Student: The target is the ATP-dependent DNA ligase from Kibdelosporangium phytohabitans, or possibly one domain of it.

Target sequence: MVHSGSVDRPAFVLHDHRKPRPHFDLRLEEDGVLRSWAVPRGMPEQGENRLAVPVPDHDLDHLTYEDADKSIADIGWWEEHDRTERRMLFTLHGRQGAVRYALIHTGPDWLLRRTRQQP

Starting minibinder sequence: DNESERAFFKRILLRLLARVIEKLQEYLESGDPEKLLEGYLRFEALVNFAEFFGDDAPDEFQELYDQIEEFLDEGSRDPLNGYLDELIED

Structure prediction before any mutation:
């Protein structure tokens, strides 16, 4: 089968991870790896902004990984709308539909925001 | 032991809270929304750390924590979200 040039629908997974304490891991496929952030308080809802802590990249095999302490809370594909050094705008197309977010870089930490405009 | 370790972590919580307060005071003095954002992120990190302690936090910590949370939710929500929206649009 001929490989597509770029990944048309890069994958994402949201892991519900219970160690060392309950948190979520957001993982976005990019450049052949899963760029990852821990989101200790979970994905933001409308009006919320959440700490996102960058963690090491994972292999793509991690997209479907589960164990006793880690389960898939959501999975699907994502698309980038814009990126600067300060922030990336993107949409997650998950099990319940599309939700748009921004990851905003403010130093060693990031902020994950559910944007006001939604698809 | 447990009690001594718990006392140590409670002191760390109070010091982290003081740093959040310092950053928010810098915001109030300067009007610089970057300072508000920095204070917010430090507070969010503190919430994550404080969850390790549950309800054992000292009364002074709880009182200050509640005041900061109220300020961030009701007093500064619009300025913070406005600044974040500007960053998103750029």
């Amino acid at each position: 089968m001929v490989h597509s040039g770029s990944v048309d629908r890069p994958a994402f997974v949201l892991h519900d991870h219970r160690k060392p304490r309950p948190h979520f891991d957001l993982r976005l496929e990019e450049d052949g790896v899963l760029r990852s952030w821990a989101v200790p308080r979970g994905m933001p809802e409308q009006g919320e902004n959440r700490l996102a802590v960058p963690v090491p990249d994972h292999d793509l095999d991690h997209l479907t990984y589960e164990d006793a302490d880690k389960s898939i809370a959501d999975i699907g594909w994502w698309e980038e709308h814009d990126r600067t050094e300060r922030r990336m705008l993107f949409t997650l197309h998950g099990r319940q539909g599309a939700v748009r977010y921004a990851l905003i870089h403010t130093g060693p930490d990031w902020l994950l925001r559910r944007t006001r405009q939604q698809p | 032991d447990n009690e001594s370790e718990r006392a140590f972590f409670k002191r760390i919580l109070l010091r982290l809270l003081a740093r959040v307060i310092e950053k928010l005071q810098e915001y109030l003095e300067s009007g610089d929304p970057e300072k508000l954002l920095e204070g917010y992120l430090r507070f969010e990190a503190l919430v994550n750390f404080a969850e390790f302690f549950g309800d054992d936090a000292p009364d002074e910590f709880q009182e200050l924590y509640d005041q900061i949370e109220e300020f961030l939710d009701e007093g500064s929500r619009d300025p913070l979200n406005g600044y974040l929206d500007e960053l998103i649009e750029d």

Tutor: All the structures and outcomes here are computed predictions, not measurements.

Student: Binder L80, in helix 3, only grazes target N49. Does L80->F improve the predicted affinity?

Tutor: No, predicted affinity drops, and the mutant has no reliable placement on the target. So slight a contact hardly explains that; leucine's shape may matter within the binder itself.

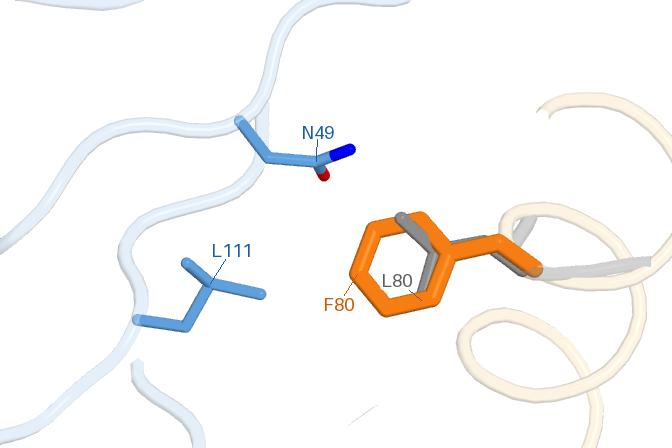
L80->F near target N49 and L111, with the old side chain in gray, the new one in orange and target residues in blue. Each close-up shows one of several predicted models, with close polar atoms joined by dashes; the text counts only contacts that most of the models share.

Student: In binder helix 2, E34 forms a salt bridge with target R86, E51 brushes target R41, and F52 rests against target R21. How would you characterise E34->K, E51->L and F52->H together?

Tutor: Very unfavourable: predicted binding suffers badly, and the docking becomes uncertain. Lysine may repel target R86, but no single change can be blamed.

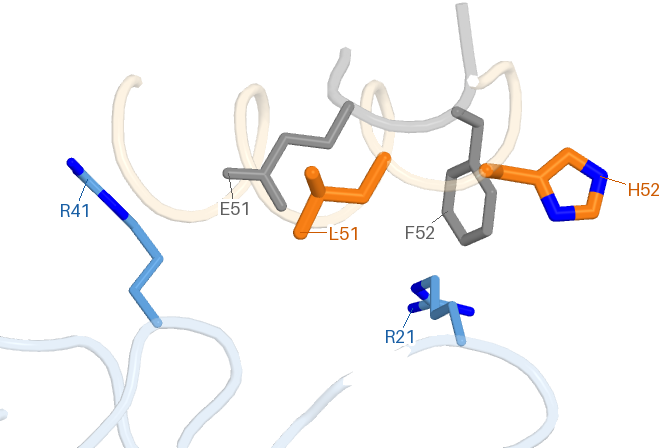
E51->L and F52->H near target R21 and R41.

Student: Binder I88, in helix 3, lies against target L89, A102 and I104 and makes a backbone hydrogen bond to target R87. Does I88->Q damage predicted binding?

Tutor: It doesn't; modelled binding is stable, and I88 stays. Glutamine keeps the backbone bond and the contacts with target L89 and A102, but trades I104 for a hydrogen bond to R113. Binder N81 stops resting on that arginine. The gains and losses may cancel.

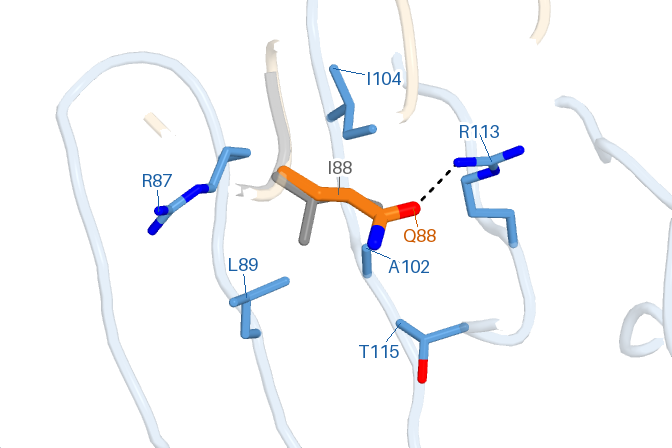
I88->Q among target R87, L89, A102, I104 and R113.

Student: Binder L84, in the same helix, sits against target I104, L111 and R113. Does L84->I raise the predicted affinity?

Tutor: Yes, predicted affinity improves, making this the running best. Isoleucine keeps target L111 and R113 and touches N49 instead of I104, while binder N81 no longer leans on R113. Branching nearer the backbone may fit this partly hydrophobic strand surface better.

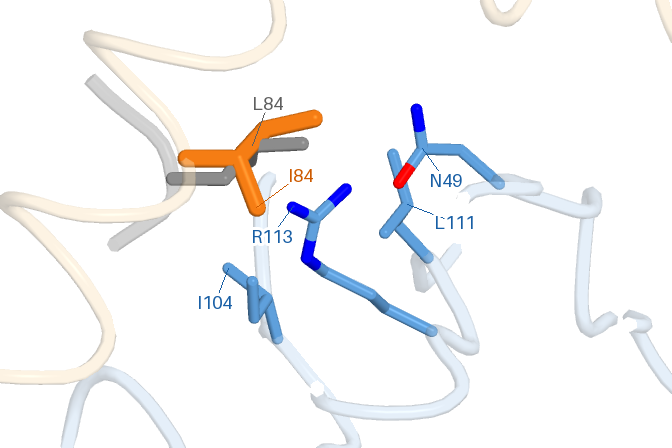
L84->I beside target N49, I104, L111 and R113.

Student: Besides those I84 contacts, binder D85 forms salt bridges with target R113 and R116, and binder L87 touches target R86 and bonds through its backbone to target R87. What is the effect of I84->Y, D85->Q and L87->Q?

Tutor: Strongly unfavourable: predicted binding falls, with no dependable arrangement of the complex. Added bulk, lost charge and lost hydrophobic surface could each contribute.

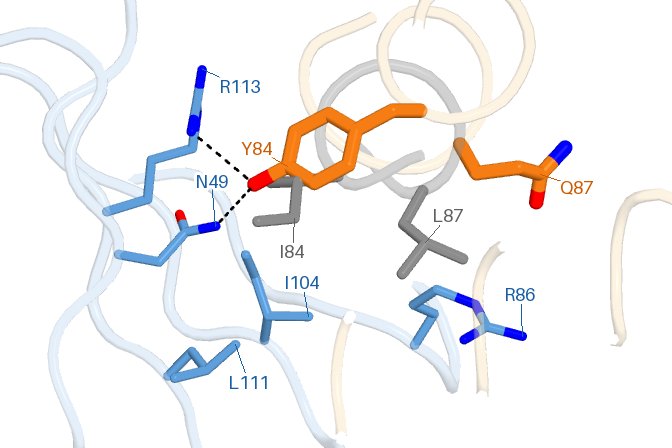
I84->Y and L87->Q near target N49, R86, I104, L111 and R113.

Student: Binder Y40, in helix 2, lies against target N49 and L111 and hydrogen-bonds to the N49 backbone. Is Y40->Q expected to harm binding?

Tutor: It is; predicted binding suffers. Glutamine makes no lasting contact with the target. It can donate hydrogen bonds, but probably lacks the reach and flat surface that let tyrosine bond and pack at once.

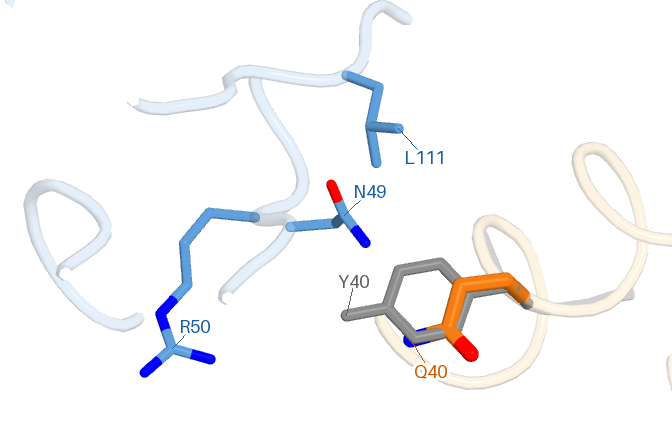
Y40->Q near target N49, R50 and L111.

Student: Binder L80 has that faint contact with target N49. Does L80->I improve the modelled affinity?

Tutor: No, modelled affinity drops. Isoleucine grazes target N49 just as leucine does, so the contacts don't explain it. Leucine may simply suit the binder's own helix and packing better.

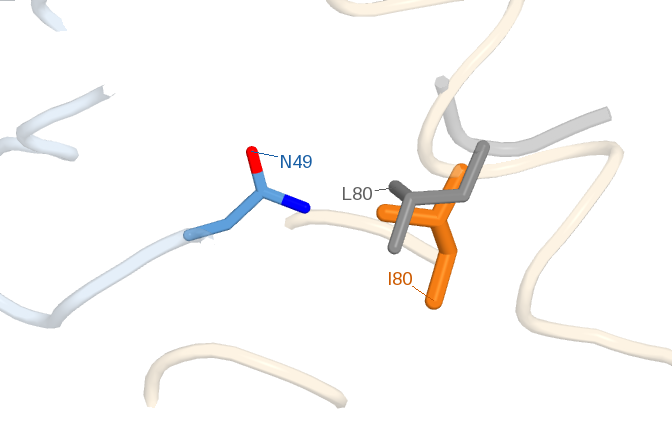
L80->I beside target N49.

Student: Binder L41, in helix 2, nestles against target L51, T106 and L111. How would you describe the effect of L41->M?

Tutor: Neutral: predicted binding is essentially unaltered, and L41 stays. Methionine retains target T106 and L111 but loses L51, and binder I84 loses target N49. A flexible hydrophobic chain seems to cover enough of this patch.

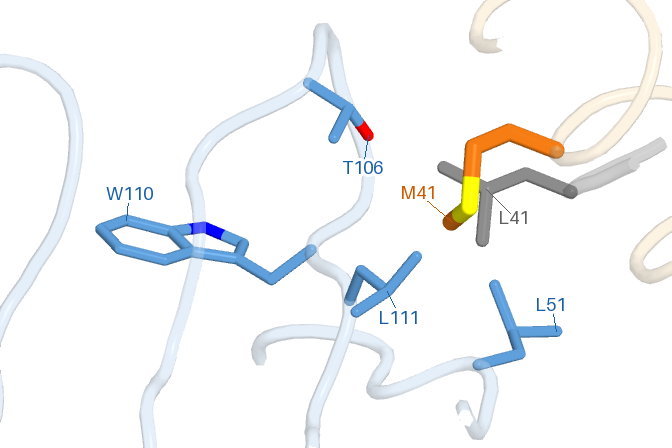
L41->M among target L51, T106, W110 and L111.

Student: Does L80->Y, replacing the binder leucine that skims target N49, damage predicted binding?

Tutor: It does; predicted binding suffers severely, and the binder has no trustworthy position. With phenylalanine, isoleucine and tyrosine all faring worse, I infer a need for leucine's particular shape that its target contact doesn't reveal.

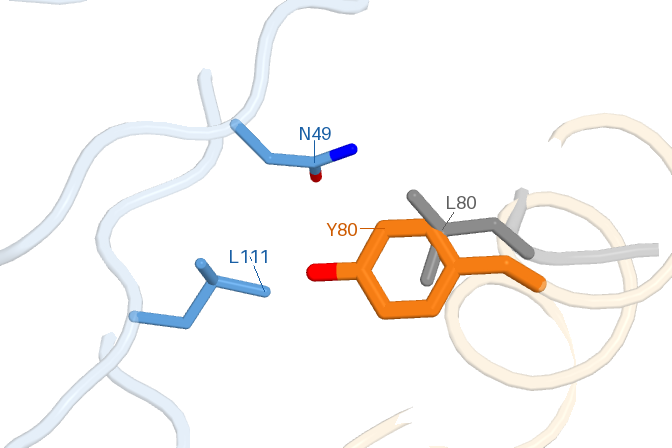
L80->Y near target N49 and L111.

Student: Binder A45 lightly touches target L51, binder E51 now brushes target R21, and binder I84 meets target N49, L111 and R113. Do A45->G, E51->A and I84->F improve the predicted affinity?

Tutor: No, predicted affinity drops sharply, and the binding mode is uncertain. Glycine may loosen helix 2, or the ring may crowd position 84. Both mutants with an aromatic there fare badly, but both carry other changes.

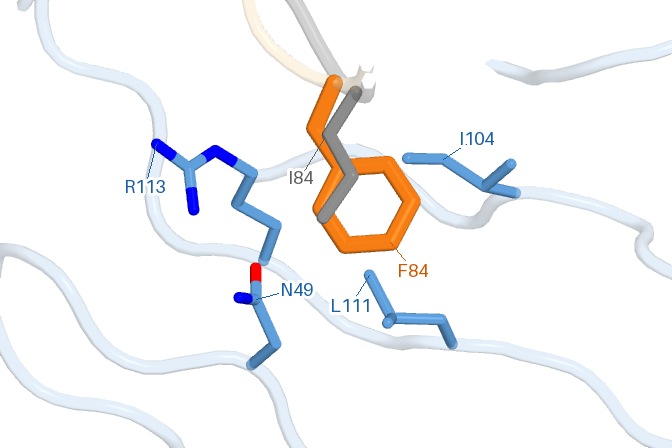
I84->F near target N49, I104, L111 and R113.

Student: Binder N48, in helix 2, rests on P40 in a target loop. What effect does N48->W have?

Tutor: A favourable one: predicted binding improves, and this becomes the running best. Tryptophan keeps target P40 and also reaches target R21. Elsewhere, binder E44 gains a salt bridge to target R50, and binder L87 meets target I104. The broad ring probably covers proline and arginine surfaces better than asparagine can.

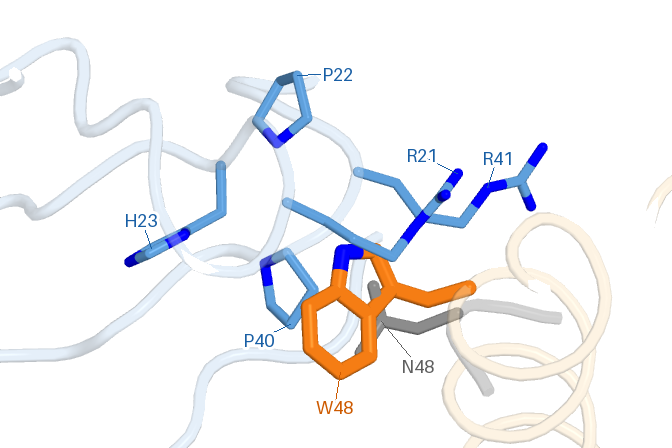
N48->W near target R21, H23 and P40.

Student: Binder L87 now touches target R86 and I104, with its backbone bonded to target R87. Does L87->V hurt predicted binding?

Tutor: It doesn't; predicted binding holds steady, and the running best is unchanged. Valine keeps those contacts and also lies against target R87. A shorter side chain seems sufficient, and the backbone bond needs no particular one.

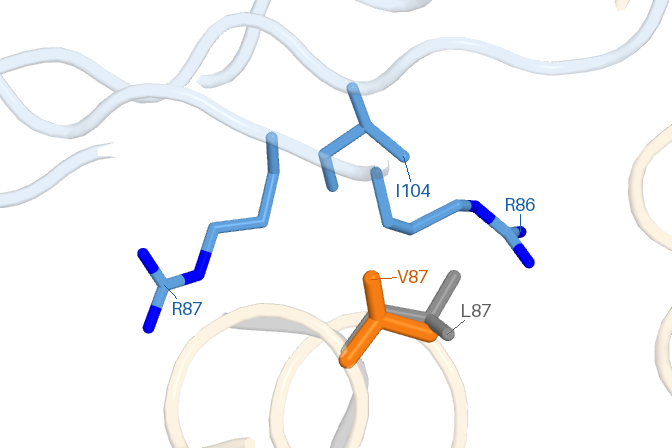
L87->V beside target R86, R87 and I104.

Student: Binder E34 pairs with target R86, binder L37 sits against target T106, and binder D85 pairs with target R113 and R116. Do E34->V, L37->F and D85->R increase the predicted affinity?

Tutor: No, predicted affinity falls steeply, and no convincing complex emerges. Removing both acids and facing the target's arginines with another arginine is a plausible cause, though the larger ring could also interfere.

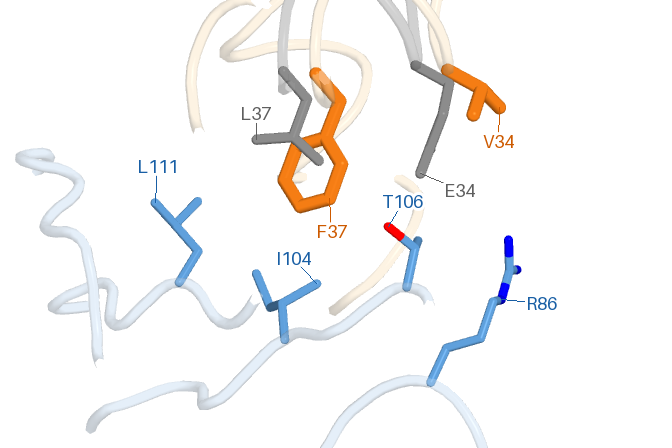
L37->F and E34->V near target R86, I104, T106 and L111.

Student: Binder L41 touches target L51, T106 and L111. Binder E44 forms salt bridges with target R41 and R50 and hydrogen-bonds to the target L51 backbone. Binder N81 hydrogen-bonds to target N49 and R113. How would you characterise L41->F, E44->Q and N81->D?

Tutor: Very unfavourable: modelled binding suffers greatly. Phenylalanine trades target L111 for D109, and glutamine merely skims target R41 and N49. Aspartate swaps the hydrogen bonds for salt bridges to target R113 and R116. Binder W48 and R77 gain contacts, but binder I84 loses target N49 and binder L87 loses target I104. New salt bridges apparently cannot offset the rest of this rearrangement.

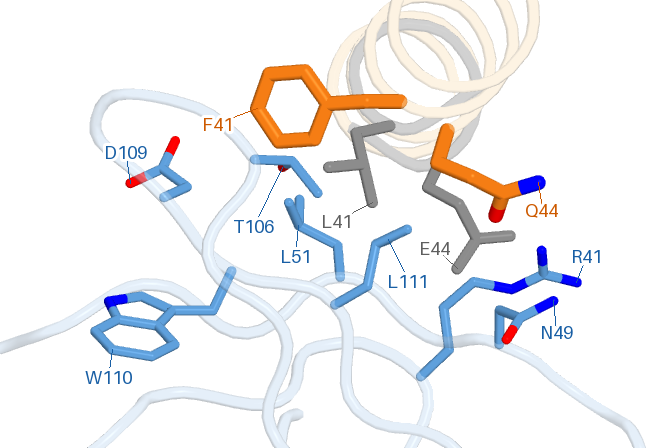
L41->F and E44->Q near target R41, N49, L51, T106, D109 and L111.

Student: Binder Y83 grazes target R86, L87 sits by target R86, R87 and I104, and the binder's terminal D90 brushes target T84 and R87. Do Y83->I, L87->I and D90->E damage predicted binding?

Tutor: They do; predicted binding suffers heavily. Position 83 loses touch with the target, although I87 makes the same contacts valine does and E90 gains a backbone bond to target R87. In helix 2, Y40 stops lying against target N49, and E44 loses its bonds to target R50 and L51. The binder may shift as a whole, but the cause isn't isolated.

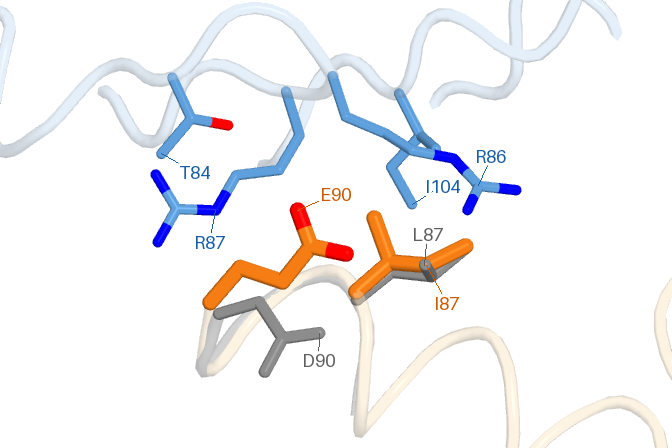
L87->I and D90->E near target T84, R86, R87 and I104.

Student: Binder E44 engages target R41, R50 and L51, binder L87 has those same neighbours in target R86, R87 and I104, and binder E89 just reaches target R87. Do E44->H, L87->V and E89->D improve the predicted affinity?

Tutor: Yes, predicted affinity improves, and all three enter the running best. Histidine gives up the salt bridges and backbone bond and simply rests on target L51. Valine behaves as before, and aspartate still only grazes target R87. Binder Y40 gains target L111, and L41 gains target D109 and W110, while W48 loses target R21 and I84 loses target N49. Helix 2 may sit better against the target's strands, though no single change earns the credit.

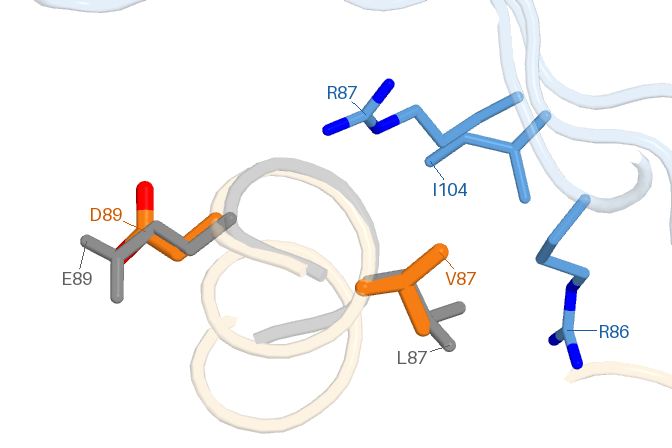
L87->V and E89->D near target R86, R87 and I104.

Student: Binder A45 now rests against target L51. What is the effect of A45->R?

Tutor: Neutral: predicted binding is about the same, so alanine stays. Arginine leaves target L51, touches V53 and forms a salt bridge with D109. That pairing may only just repay the lost contact and the cost of ordering a long side chain.

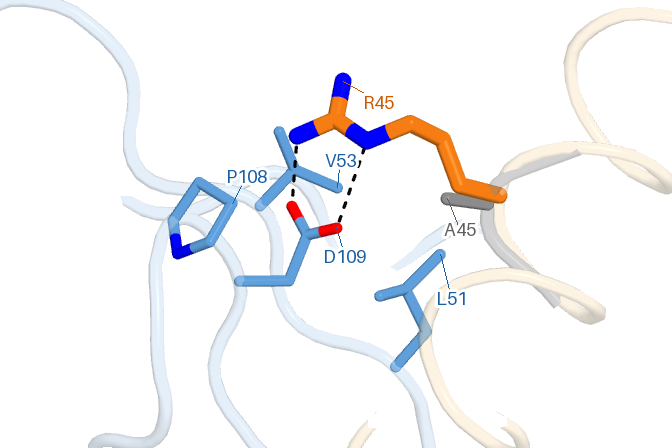
A45->R near target L51, V53, P108 and D109.

Student: Binder E38 brushes target T106, A45 rests on target L51, and D85 pairs with target R113 and R116. Do E38->K, A45->R and D85->E damage predicted binding?

Tutor: They don't; predicted binding improves, and this becomes the running best. Lysine settles against target T106, arginine pairs with target D109, and glutamate keeps both salt bridges while also lying along target R116. Binder L37 gains target L111, and Y83 hydrogen-bonds to target R86. Binder E34 loses its salt bridge, Y40 loses target L111, and I84 loses target R113. Since A45->R alone is neutral, the gain probably needs at least one of the other changes, whose longer side chains may reach the target better.

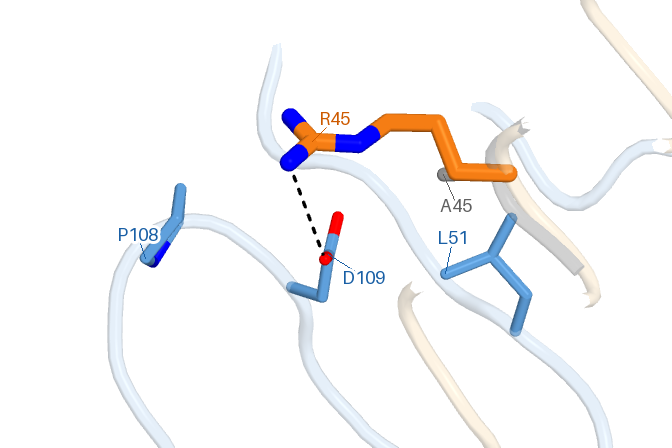
A45->R beside target L51, P108 and D109.

Student: Which design is best overall?

Tutor: That mutant, which carries E38->K, E44->H, A45->R, N48->W, L84->I, D85->E, L87->V and E89->D. Its predicted binding is far better than the starting design's, and its interface is modelled with confidence.

Its sequence is: DNESERAFFKRILLRLLARVIEKLQEYLESGDPEKLLKGYLRFHRLVWFAEFFGDDAPDEFQELYDQIEEFLDEGSRDPLNGYIEEVIDD

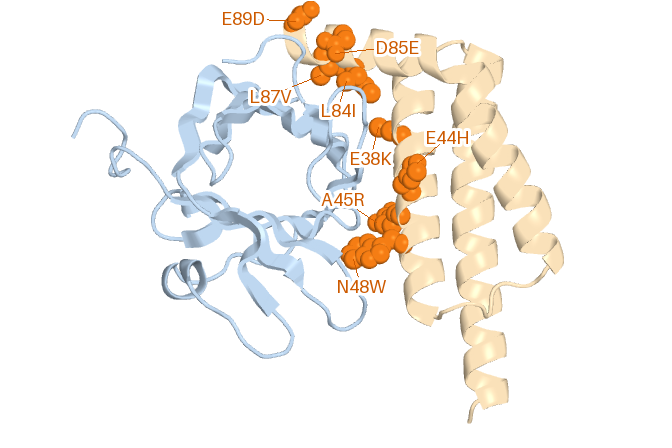
The whole final complex, with the target in pale blue, the binder in pale orange and side chains that differ from the start as orange spheres.

Student: So what does this target want from a binder?

Tutor: The predictions favour two helices laying hydrophobic side chains across its strands. In helix 2, that means leucines at 37 and 41 around target T106 and L111, with methionine tolerated at 41. They favour tyrosine at 40 for the target N49 backbone and tryptophan at 48 over target P40. The best design also has F52 against the target's P20 and R21, H44 on target L51, K38 by target T106 and R45 paired with target D109, though none is shown to help alone.

In helix 3, they favour isoleucine at 84 against target L111, leucine or valine at 87, and an acid at 85 facing target R113 and R116. N81 and Y83 supply hydrogen bonds, and the backbone at 87 and 88 holds target R87, with glutamine tolerated at 88.

Avoid replacing binder L80 or trading Y40 for glutamine. Be wary of aromatics at 84 and of removing the acid at 85, although that evidence comes only from combined changes. An extra salt bridge is not enough by itself to improve predicted binding.